Computed minibinder edits against a carrier domain from Actinomycetes

The target is a carrier domain-containing protein from Actinomycetes, and the sequence used here may be one domain of a longer protein. Domains of this family typically carry their cargo on a phosphopantetheine arm attached to a conserved serine. The chosen site poses a mixed chemical problem. Its middle is nonpolar, built from valine, leucine and phenylalanine side chains, but serines interrupt it and acidic and basic residues sit around it. A binder has to cover the nonpolar part while placing suitable partners near the charges. All structures and outcomes below were computed; none was measured.

Target sequence: MSEMNSAAVKTGQTTSEWDPPFEATIRPYLPFLSPDSPLTGDADLPDLGLDSVGSVELLAALETAYGVRFKDDALKLENFASPDLIWRTLQEKTEPDD

Starting binder sequence: SKEKIIELLKKFEKLIVNGGSSEEYEELFEEFEKEAEKQEDLDEVAEAVEKMLKEAKIKEIKEDRDFLIALLALLIKRIKEARQ

A model of the two together, with the target as the first chain:
Amino acid sequence: MSEMNSAAVKTGQTTSEWDPPFEATIRPYLPFLSPDSPLTGDADLPDLGLDSVGSVELLAALETAYGVRFKDDALKLENFASPDLIWRTLQEKTEPDD
Amino acid sequence: SKEKIIELLKKFEKLIVNGGSSEEYEELFEEFEKEAEKQEDLDEVAEAVEKMLKEAKIKEIKEDRDFLIALLALLIKRIKEARQ
């Protein structure tokens, strides 16, 4: 399976649960994260510069990237505190956007 | 015309000030979307959201207020796009 090959080329603190487009979608919204620094699953996104407006813009960007819509019960600022929380919310509280 | 929208924004303001449950916010979001879809002038609705909710009380919940304002703006933008 192609996932097993990707796991063998893992870098540093990056979690293997999310796919590569997920991190690429998040990074533009983190002005305080150096391009050379890895994004970890427990990173404190507010400390990396993600504010309330940025969180909504990121929400919309994720909907576009994955062709989904976040359900109303996912629309909480607390769900944008870390990449692991966003990834879990994306998996559990979205539906296809037609 | 926009009297229902103003009424809903006052309810959001009360939830921001007093603290509201997730269910209370979800119900207001649903009502707001339904009423916004009836409005002809969505720019006027967006201005009302900014003006009325920005004047809500300032506390450590400022981020929750700003998040709500941004969500309502996104919802209005989606309605505009659906109309084109």

The starting minibinder, the first parent, was modelled with most of its contacts on helix 4. Binder Phe67 lay against target Ser55, Val56, Leu75, Lys76, Leu77 and Phe80, with Ala70, Leu71 and Leu74 beside it over target Val56. Binder Glu63 hydrogen-bonded to target Ser52, and binder Arg78 formed a salt bridge with target Glu63. On helix 2, binder Glu26 hydrogen-bonded to target Lys76 but also sat near the acidic Asp72 and Asp73. Each candidate below was compared with the parent of the moment.

The first candidate combined Phe67Leu and Leu71Phe on helix 4. Phe67 covered the broad nonpolar patch described above, and Leu71 touched target Val56 and Leu75. Predicted affinity fell, and the parent was kept. The model gave no reliable placement for the new side chains. Leucine lacks the aromatic ring of phenylalanine, which may have left the patch less well covered, though the two edits cannot be separated.

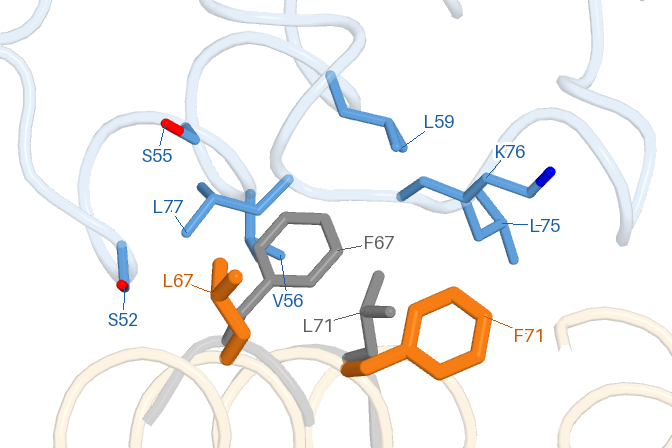
Close-up of Phe67Leu and Leu71Phe laid onto the earlier pose, with the old side chains gray, the new ones orange and target residues including Val56, Leu75 and Leu77 blue. Dashes in these pictures mark polar contacts in a single prediction; the description keeps to bonds found in a majority of the models.

The next candidate carried Asp64Met and Arg78Thr, both on helix 4. Asp64 made only marginal contact with target Leu77, while Arg78 paired with target Glu63 and lay near the like-charged target Arg69. This candidate was less likely to bind, by the model, and was not carried forward. Its pose was too uncertain to show new contacts. Threonine has no charge to offer target Glu63, a plausible part of the loss.

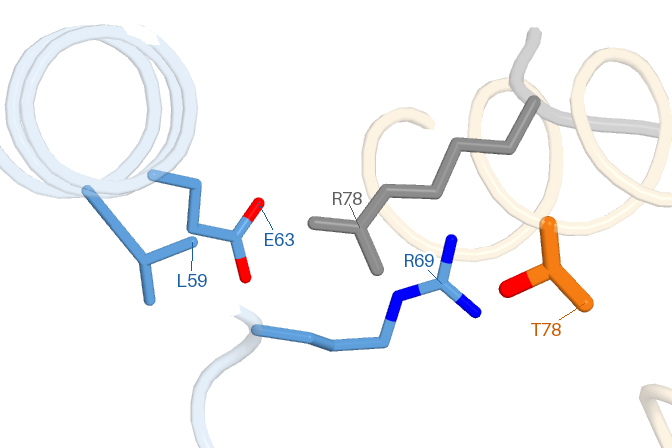
Close-up of Arg78Thr laid onto the earlier pose, with target Leu59, Glu63 and Arg69.

Glu30Asp on helix 2 was then paired with Leu74Gly on helix 4. Glu30 sat near target Asp72, an unfavorable pairing of like charges, and Leu74 covered target Val56 and Ala60. The pair was expected to hurt binding, so the parent stayed. No trustworthy interface was returned. Glycine has no side chain with which to replace leucine's nonpolar cover, which probably mattered, whereas Glu30Asp kept the same charge.

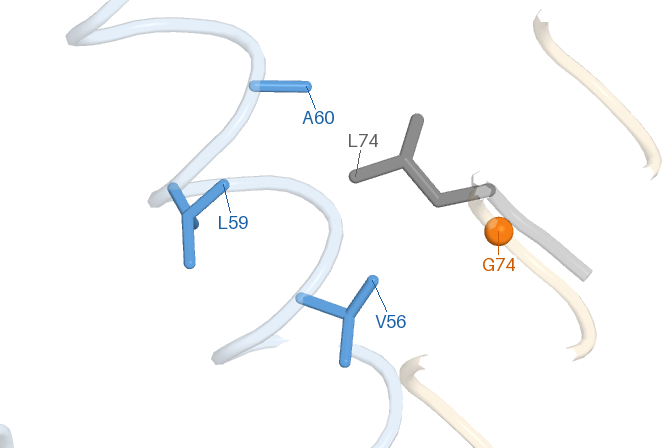
Close-up of Leu74Gly, with target Val56, Leu59 and Ala60.

Another candidate joined Glu63Gln and Arg78Leu. Binder Glu63 held target Ser52 through hydrogen bonds from both its backbone and its side chain; Arg78 held the salt bridge to target Glu63. Predicted affinity dropped, and neither edit was kept. The binding pose became uncertain. Both edits removed a charge, and leucine cannot form the salt bridge, but the share of each edit is unknown.

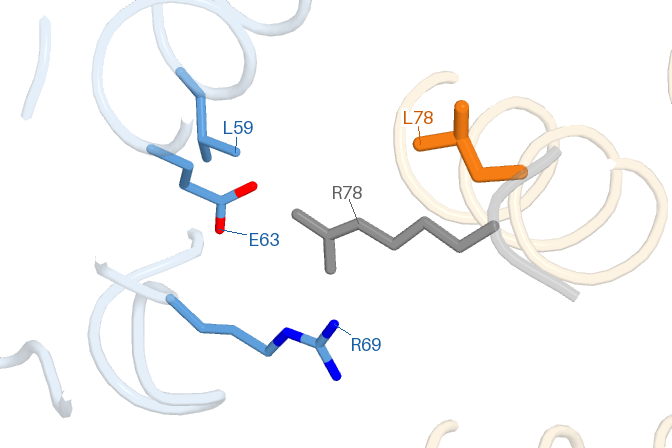
Close-up of Arg78Leu laid onto the earlier pose, with target Leu59, Glu63 and Arg69.

Lys2Met on helix 1 came together with Glu63Pro on helix 4. Lys2 had no lasting contact with the target, while Glu63 made the hydrogen bonds to Ser52 just described. The model expected weaker binding, and the parent was unchanged. It could not settle on a pose. Proline lacks the side chain groups that glutamate used to hydrogen-bond to Ser52, one possible cause of the decline.

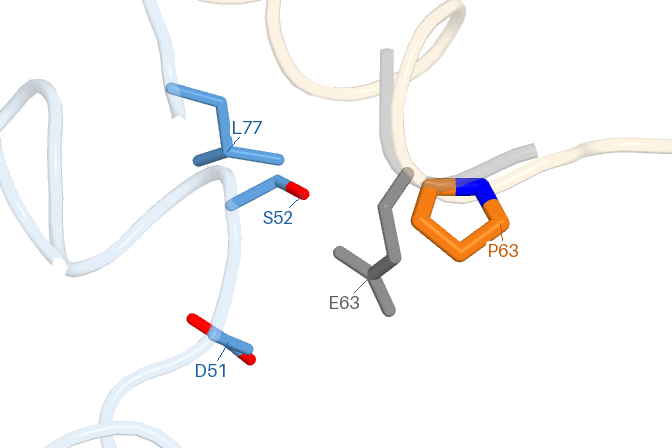
Close-up of Glu63Pro, with target Asp51, Ser52 and Leu77.

Glu63Pro was tried again, now with Asp66Ile one helical turn along. Asp66 had only grazed target Ser52. Predicted affinity rose by a large margin, and both edits were carried forward into a new parent. Pro63 kept the backbone hydrogen bond to Ser52, Ile66 now lay against Ser52, and binder Leu53 gained contact with target Val53, although Leu71 lost its contact with Leu75. The larger nonpolar surface of isoleucine probably helped, but the gain belongs to the pair.

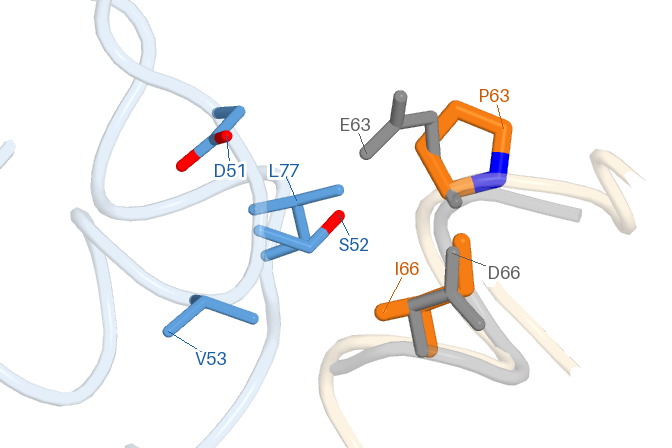
Close-up of Glu63Pro and Asp66Ile, with target Asp51, Ser52, Val53 and Leu77.

On this parent, Glu26Asp was combined with Arg78Lys. Glu26 now made only slight contact with target Asp72 and Asp73; Arg78 kept its salt bridge to target Glu63 and also lay against Arg69. Predicted affinity fell sharply, and the parent was retained. No dependable contacts could be read from the result. Both edits preserved charge, so loss of charge cannot explain the fall.

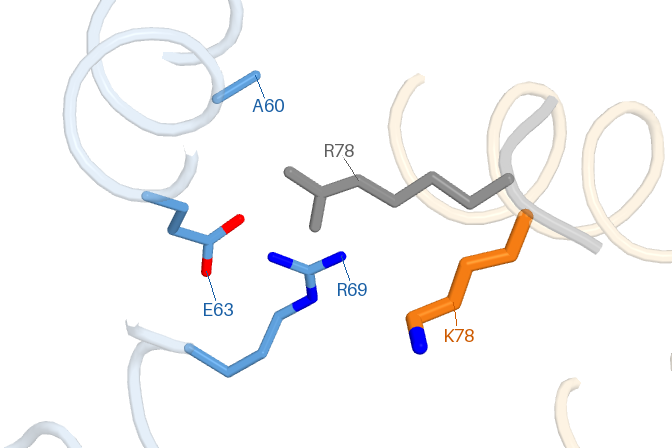
Close-up of Arg78Lys laid onto the earlier pose, with target Ala60, Glu63 and Arg69.

Glu26Arg and Phe67Tyr followed as a pair. Glu26 still sat lightly by the two target aspartates, and Phe67 still covered the patch from Ser55 to Phe80. The candidate was much less likely to bind, by the model, and was dropped. Its placement was unreliable. Arginine's positive charge should suit the aspartates, so the likelier problem is the polar hydroxyl that tyrosine brings to a largely nonpolar patch.

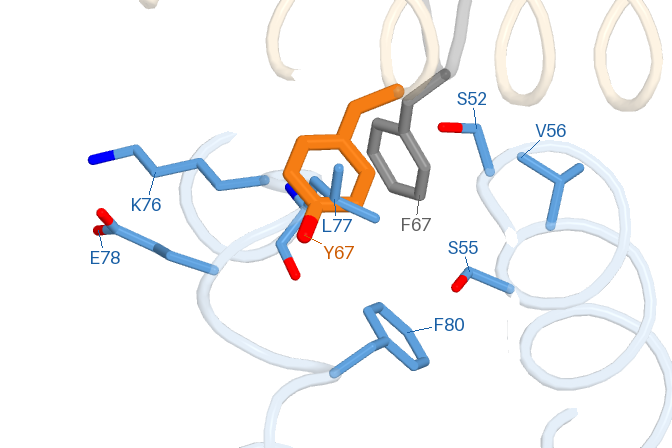
Close-up of Phe67Tyr laid onto the earlier pose, with target Ser52, Ser55, Val56, Lys76, Leu77, Glu78 and Phe80.

Phe67Ala was next tested alongside Arg78Ile. The first position supplied the aromatic cover, the second the salt bridge to target Glu63. Together they were expected to hurt binding badly, and the parent stood. The model lost confidence in the complex. Alanine is far smaller than phenylalanine and isoleucine is uncharged, so either edit could have contributed.

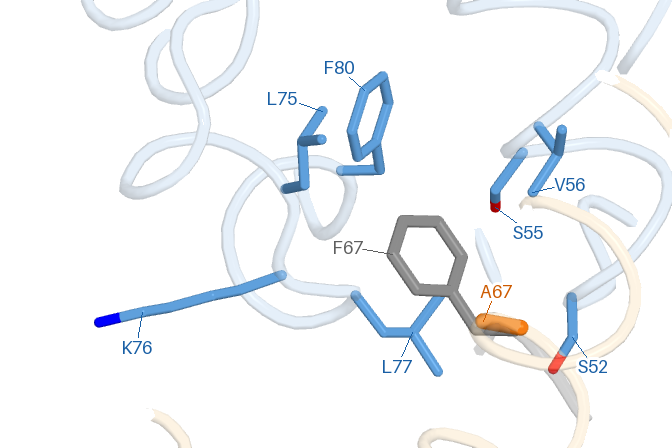
Close-up of Phe67Ala laid onto the earlier pose, with target Ser52, Ser55, Val56, Leu75, Lys76, Leu77 and Phe80.

Pro63Ile and Asp64Leu changed two neighbors on helix 4. Pro63 offered its backbone hydrogen bond to Ser52, and Asp64 scarcely met target Leu77. Predicted affinity was far lower, and the edits were discarded. With no firm pose, the contacts do not explain why; added nonpolar surface was evidently not enough here.

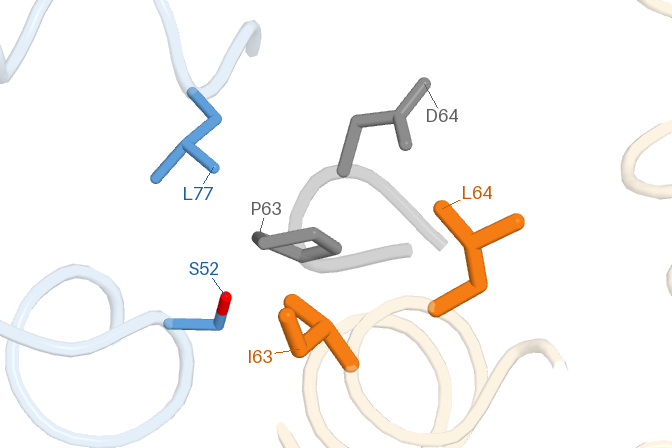
Close-up of Pro63Ile and Asp64Leu laid onto the earlier pose, with target Ser52 and Leu77.

Ile66Asn was paired with Arg78His. Ile66 lay against Ser52, and Arg78 bridged to target Glu63 while touching Arg69. The model predicted a severe loss of affinity, and the parent remained in place. The interface could not be placed with confidence. Asparagine exchanges a nonpolar side chain for a polar one, and histidine is less reliably charged than arginine; both may have counted.

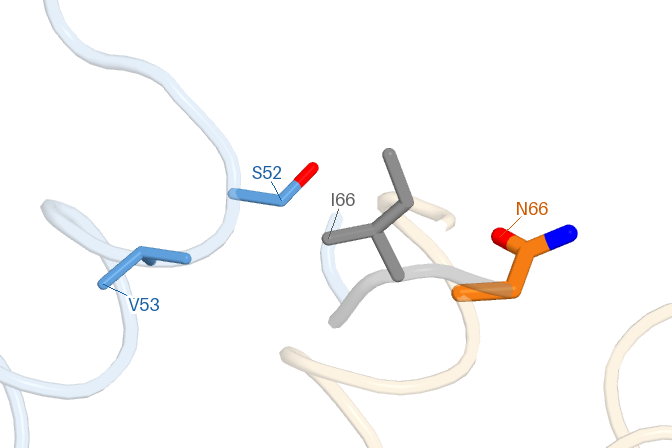
Close-up of Ile66Asn laid onto the earlier pose, with target Ser52 and Val53.

Ile66Asn returned in a different pairing, with Glu26Asn. Again Ile66 covered Ser52, and Glu26 lay lightly beside Asp72 and Asp73. This candidate, too, was much less likely to bind, by the model, and was not adopted. No settled contacts emerged. Glu26Asn removed a like charge near the aspartates, so the loss of nonpolar surface at position 66 is the more plausible reason.

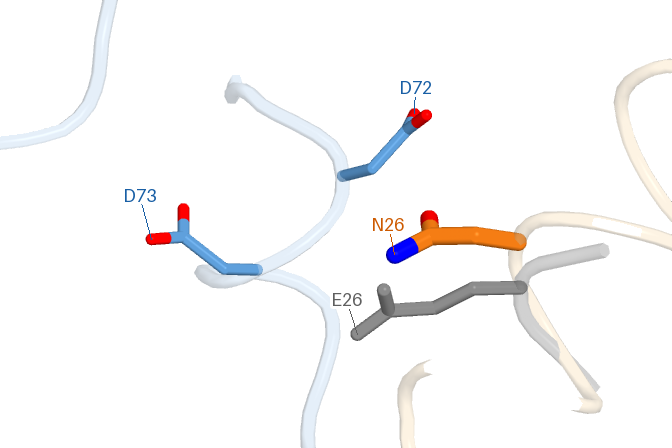
Close-up of Glu26Asn laid onto the earlier pose, with target Asp72 and Asp73.

Glu3Gly on helix 1 and Lys57Ile on helix 3 were then introduced together. Glu3 had no steady target contact, and Lys57 only brushed target Val53. Predicted affinity rose plainly, and both edits became part of the new parent. The listed contacts at these positions did not change: Gly3 stayed clear of the target, and Ile57 only brushed Val53. A nonpolar side chain near valine is a reasonable explanation, but an unproven one.

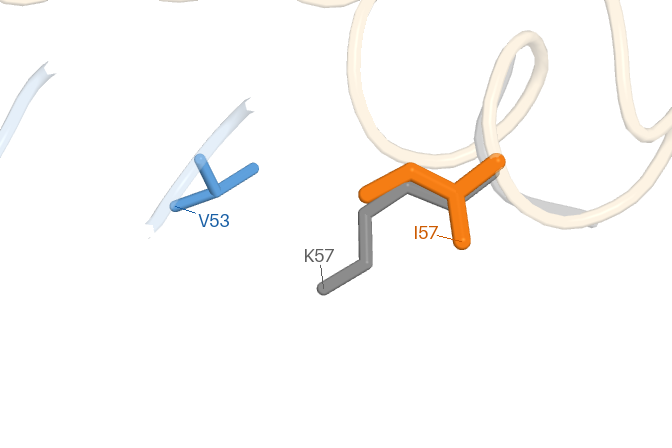
Close-up of Lys57Ile, with target Val53.

Gly19Gln and Asp41Ser altered two loops, neither in steady contact with the target. Predicted affinity was essentially unchanged, and the parent was kept. The new residues also stayed away from the target, which fits the flat result, although Ala70 lost its contact with target Val53.

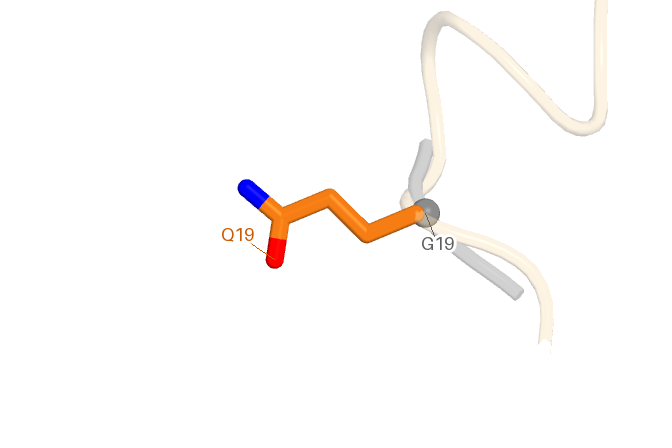
Close-up of Gly19Gln, where no target residue is close enough to be drawn.

Pro63Glu restored the original residue at that position, together with Leu74Val. Pro63 had its backbone hydrogen bond to Ser52, and Leu74 covered target Val56 and Ala60. The combination was expected to hurt binding severely, and the parent was preserved. Glu63 regained its side chain hydrogen bonds to Ser52, but Val74 kept only Val56, while Glu26 lost Asp72 and Ala70 lost Val53. Valine's smaller side chain may explain the missing Ala60 contact; the extra hydrogen bonds did not make up for the losses.

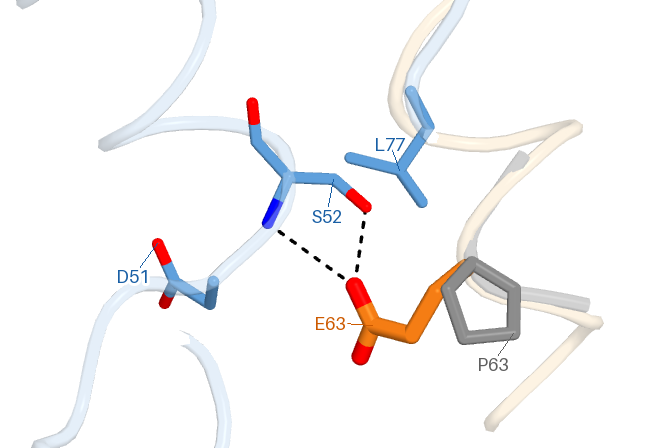
Close-up of Pro63Glu, with target Asp51, Ser52 and Leu77.

Ile6Lys and Ile16Ala both fell on helix 1, where neither isoleucine steadily touched the target. Predicted affinity declined, and the edits were not taken up. The new residues made no steady contact either, though Glu26 lost its contact with Asp72. One edit added charge and the other removed nonpolar bulk, so weaker packing within the binder is a possible, indirect cause.

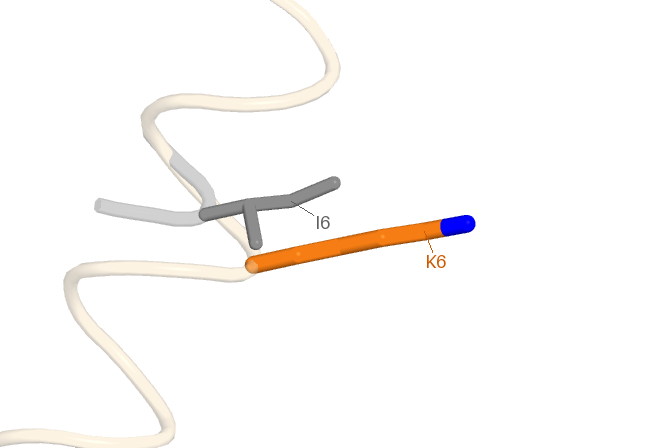
Close-up of Ile6Lys, where no target residue is close enough to be drawn.

Phe67Lys and Leu71Ala were tested together on helix 4. Phe67 spanned the patch from Ser55 to Phe80, and Leu71 touched Val56. The model put this candidate far below the parent, which was therefore kept. It gave no reliable pose. Lysine places a positive charge in a mostly nonpolar patch that already contains target Lys76, and alanine covers less surface than leucine.

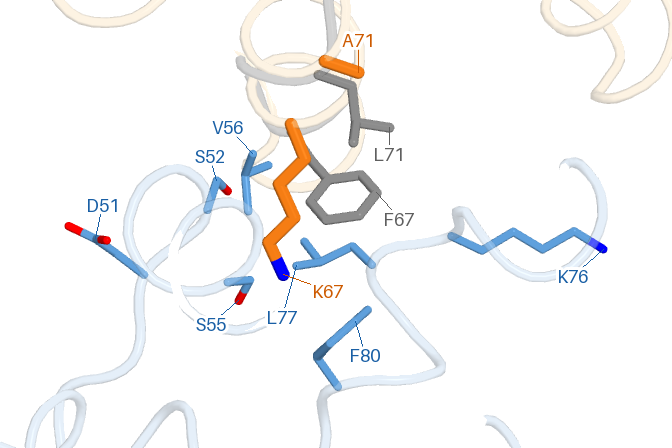
Close-up of Phe67Lys and Leu71Ala laid onto the earlier pose, with target Asp51, Ser52, Ser55, Val56, Lys76, Leu77 and Phe80.

The overall best design therefore carried Glu3Gly, Lys57Ile, Glu63Pro and Asp66Ile, with a predicted affinity far above that of the starting binder.

Final binder sequence: SKGKIIELLKKFEKLIVNGGSSEEYEELFEEFEKEAEKQEDLDEVAEAVEKMLKEAIIKEIKPDRIFLIALLALLIKRIKEARQ

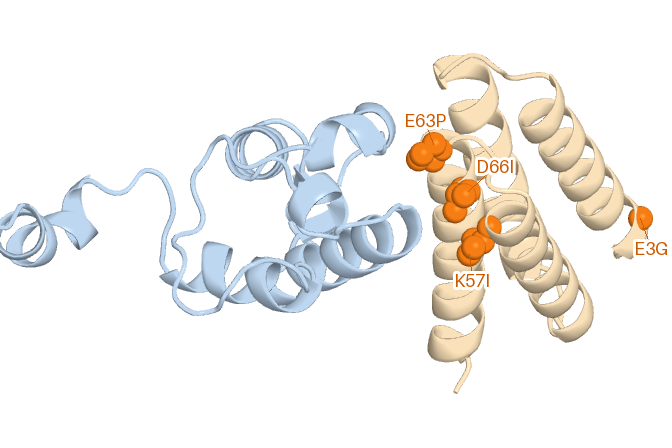
The whole final complex, with the target pale blue, the binder pale orange and the side chains that differ from the start shown as orange spheres.

The predictions favor a binder that sets a mostly nonpolar helix against this site. Phenylalanine at position 67 is the central contact: leucine, tyrosine, alanine and lysine all did worse there, though always alongside another edit. Leucine is favored at 71 and 74, where the smaller replacements tried came with losses, and small Ala70 fits between target Val53 and Val56. Near Ser52, the favored pair is Pro63 with Ile66. Proline did not help when it came with Lys2Met before Ile66 was present, and asparagine at 66 accompanied a large loss twice. Leu53 and Ile57 add nonpolar character near target Val53.

At the edge, arginine at 78 is favored opposite target Glu63. Threonine, leucine, isoleucine, histidine and even lysine all accompanied losses, so positive charge alone may not be enough. Glu26 is less clear: its replacements all did worse, but each came with a second edit at a contact position, and its own charge sits awkwardly near Asp72. What the predictions advise against is shrinking the nonpolar side chains over Val56, putting polar or charged groups at 66 or 67, and giving up Arg78. Edits far from the target are not automatically harmless, as the helix 1 isoleucines suggest.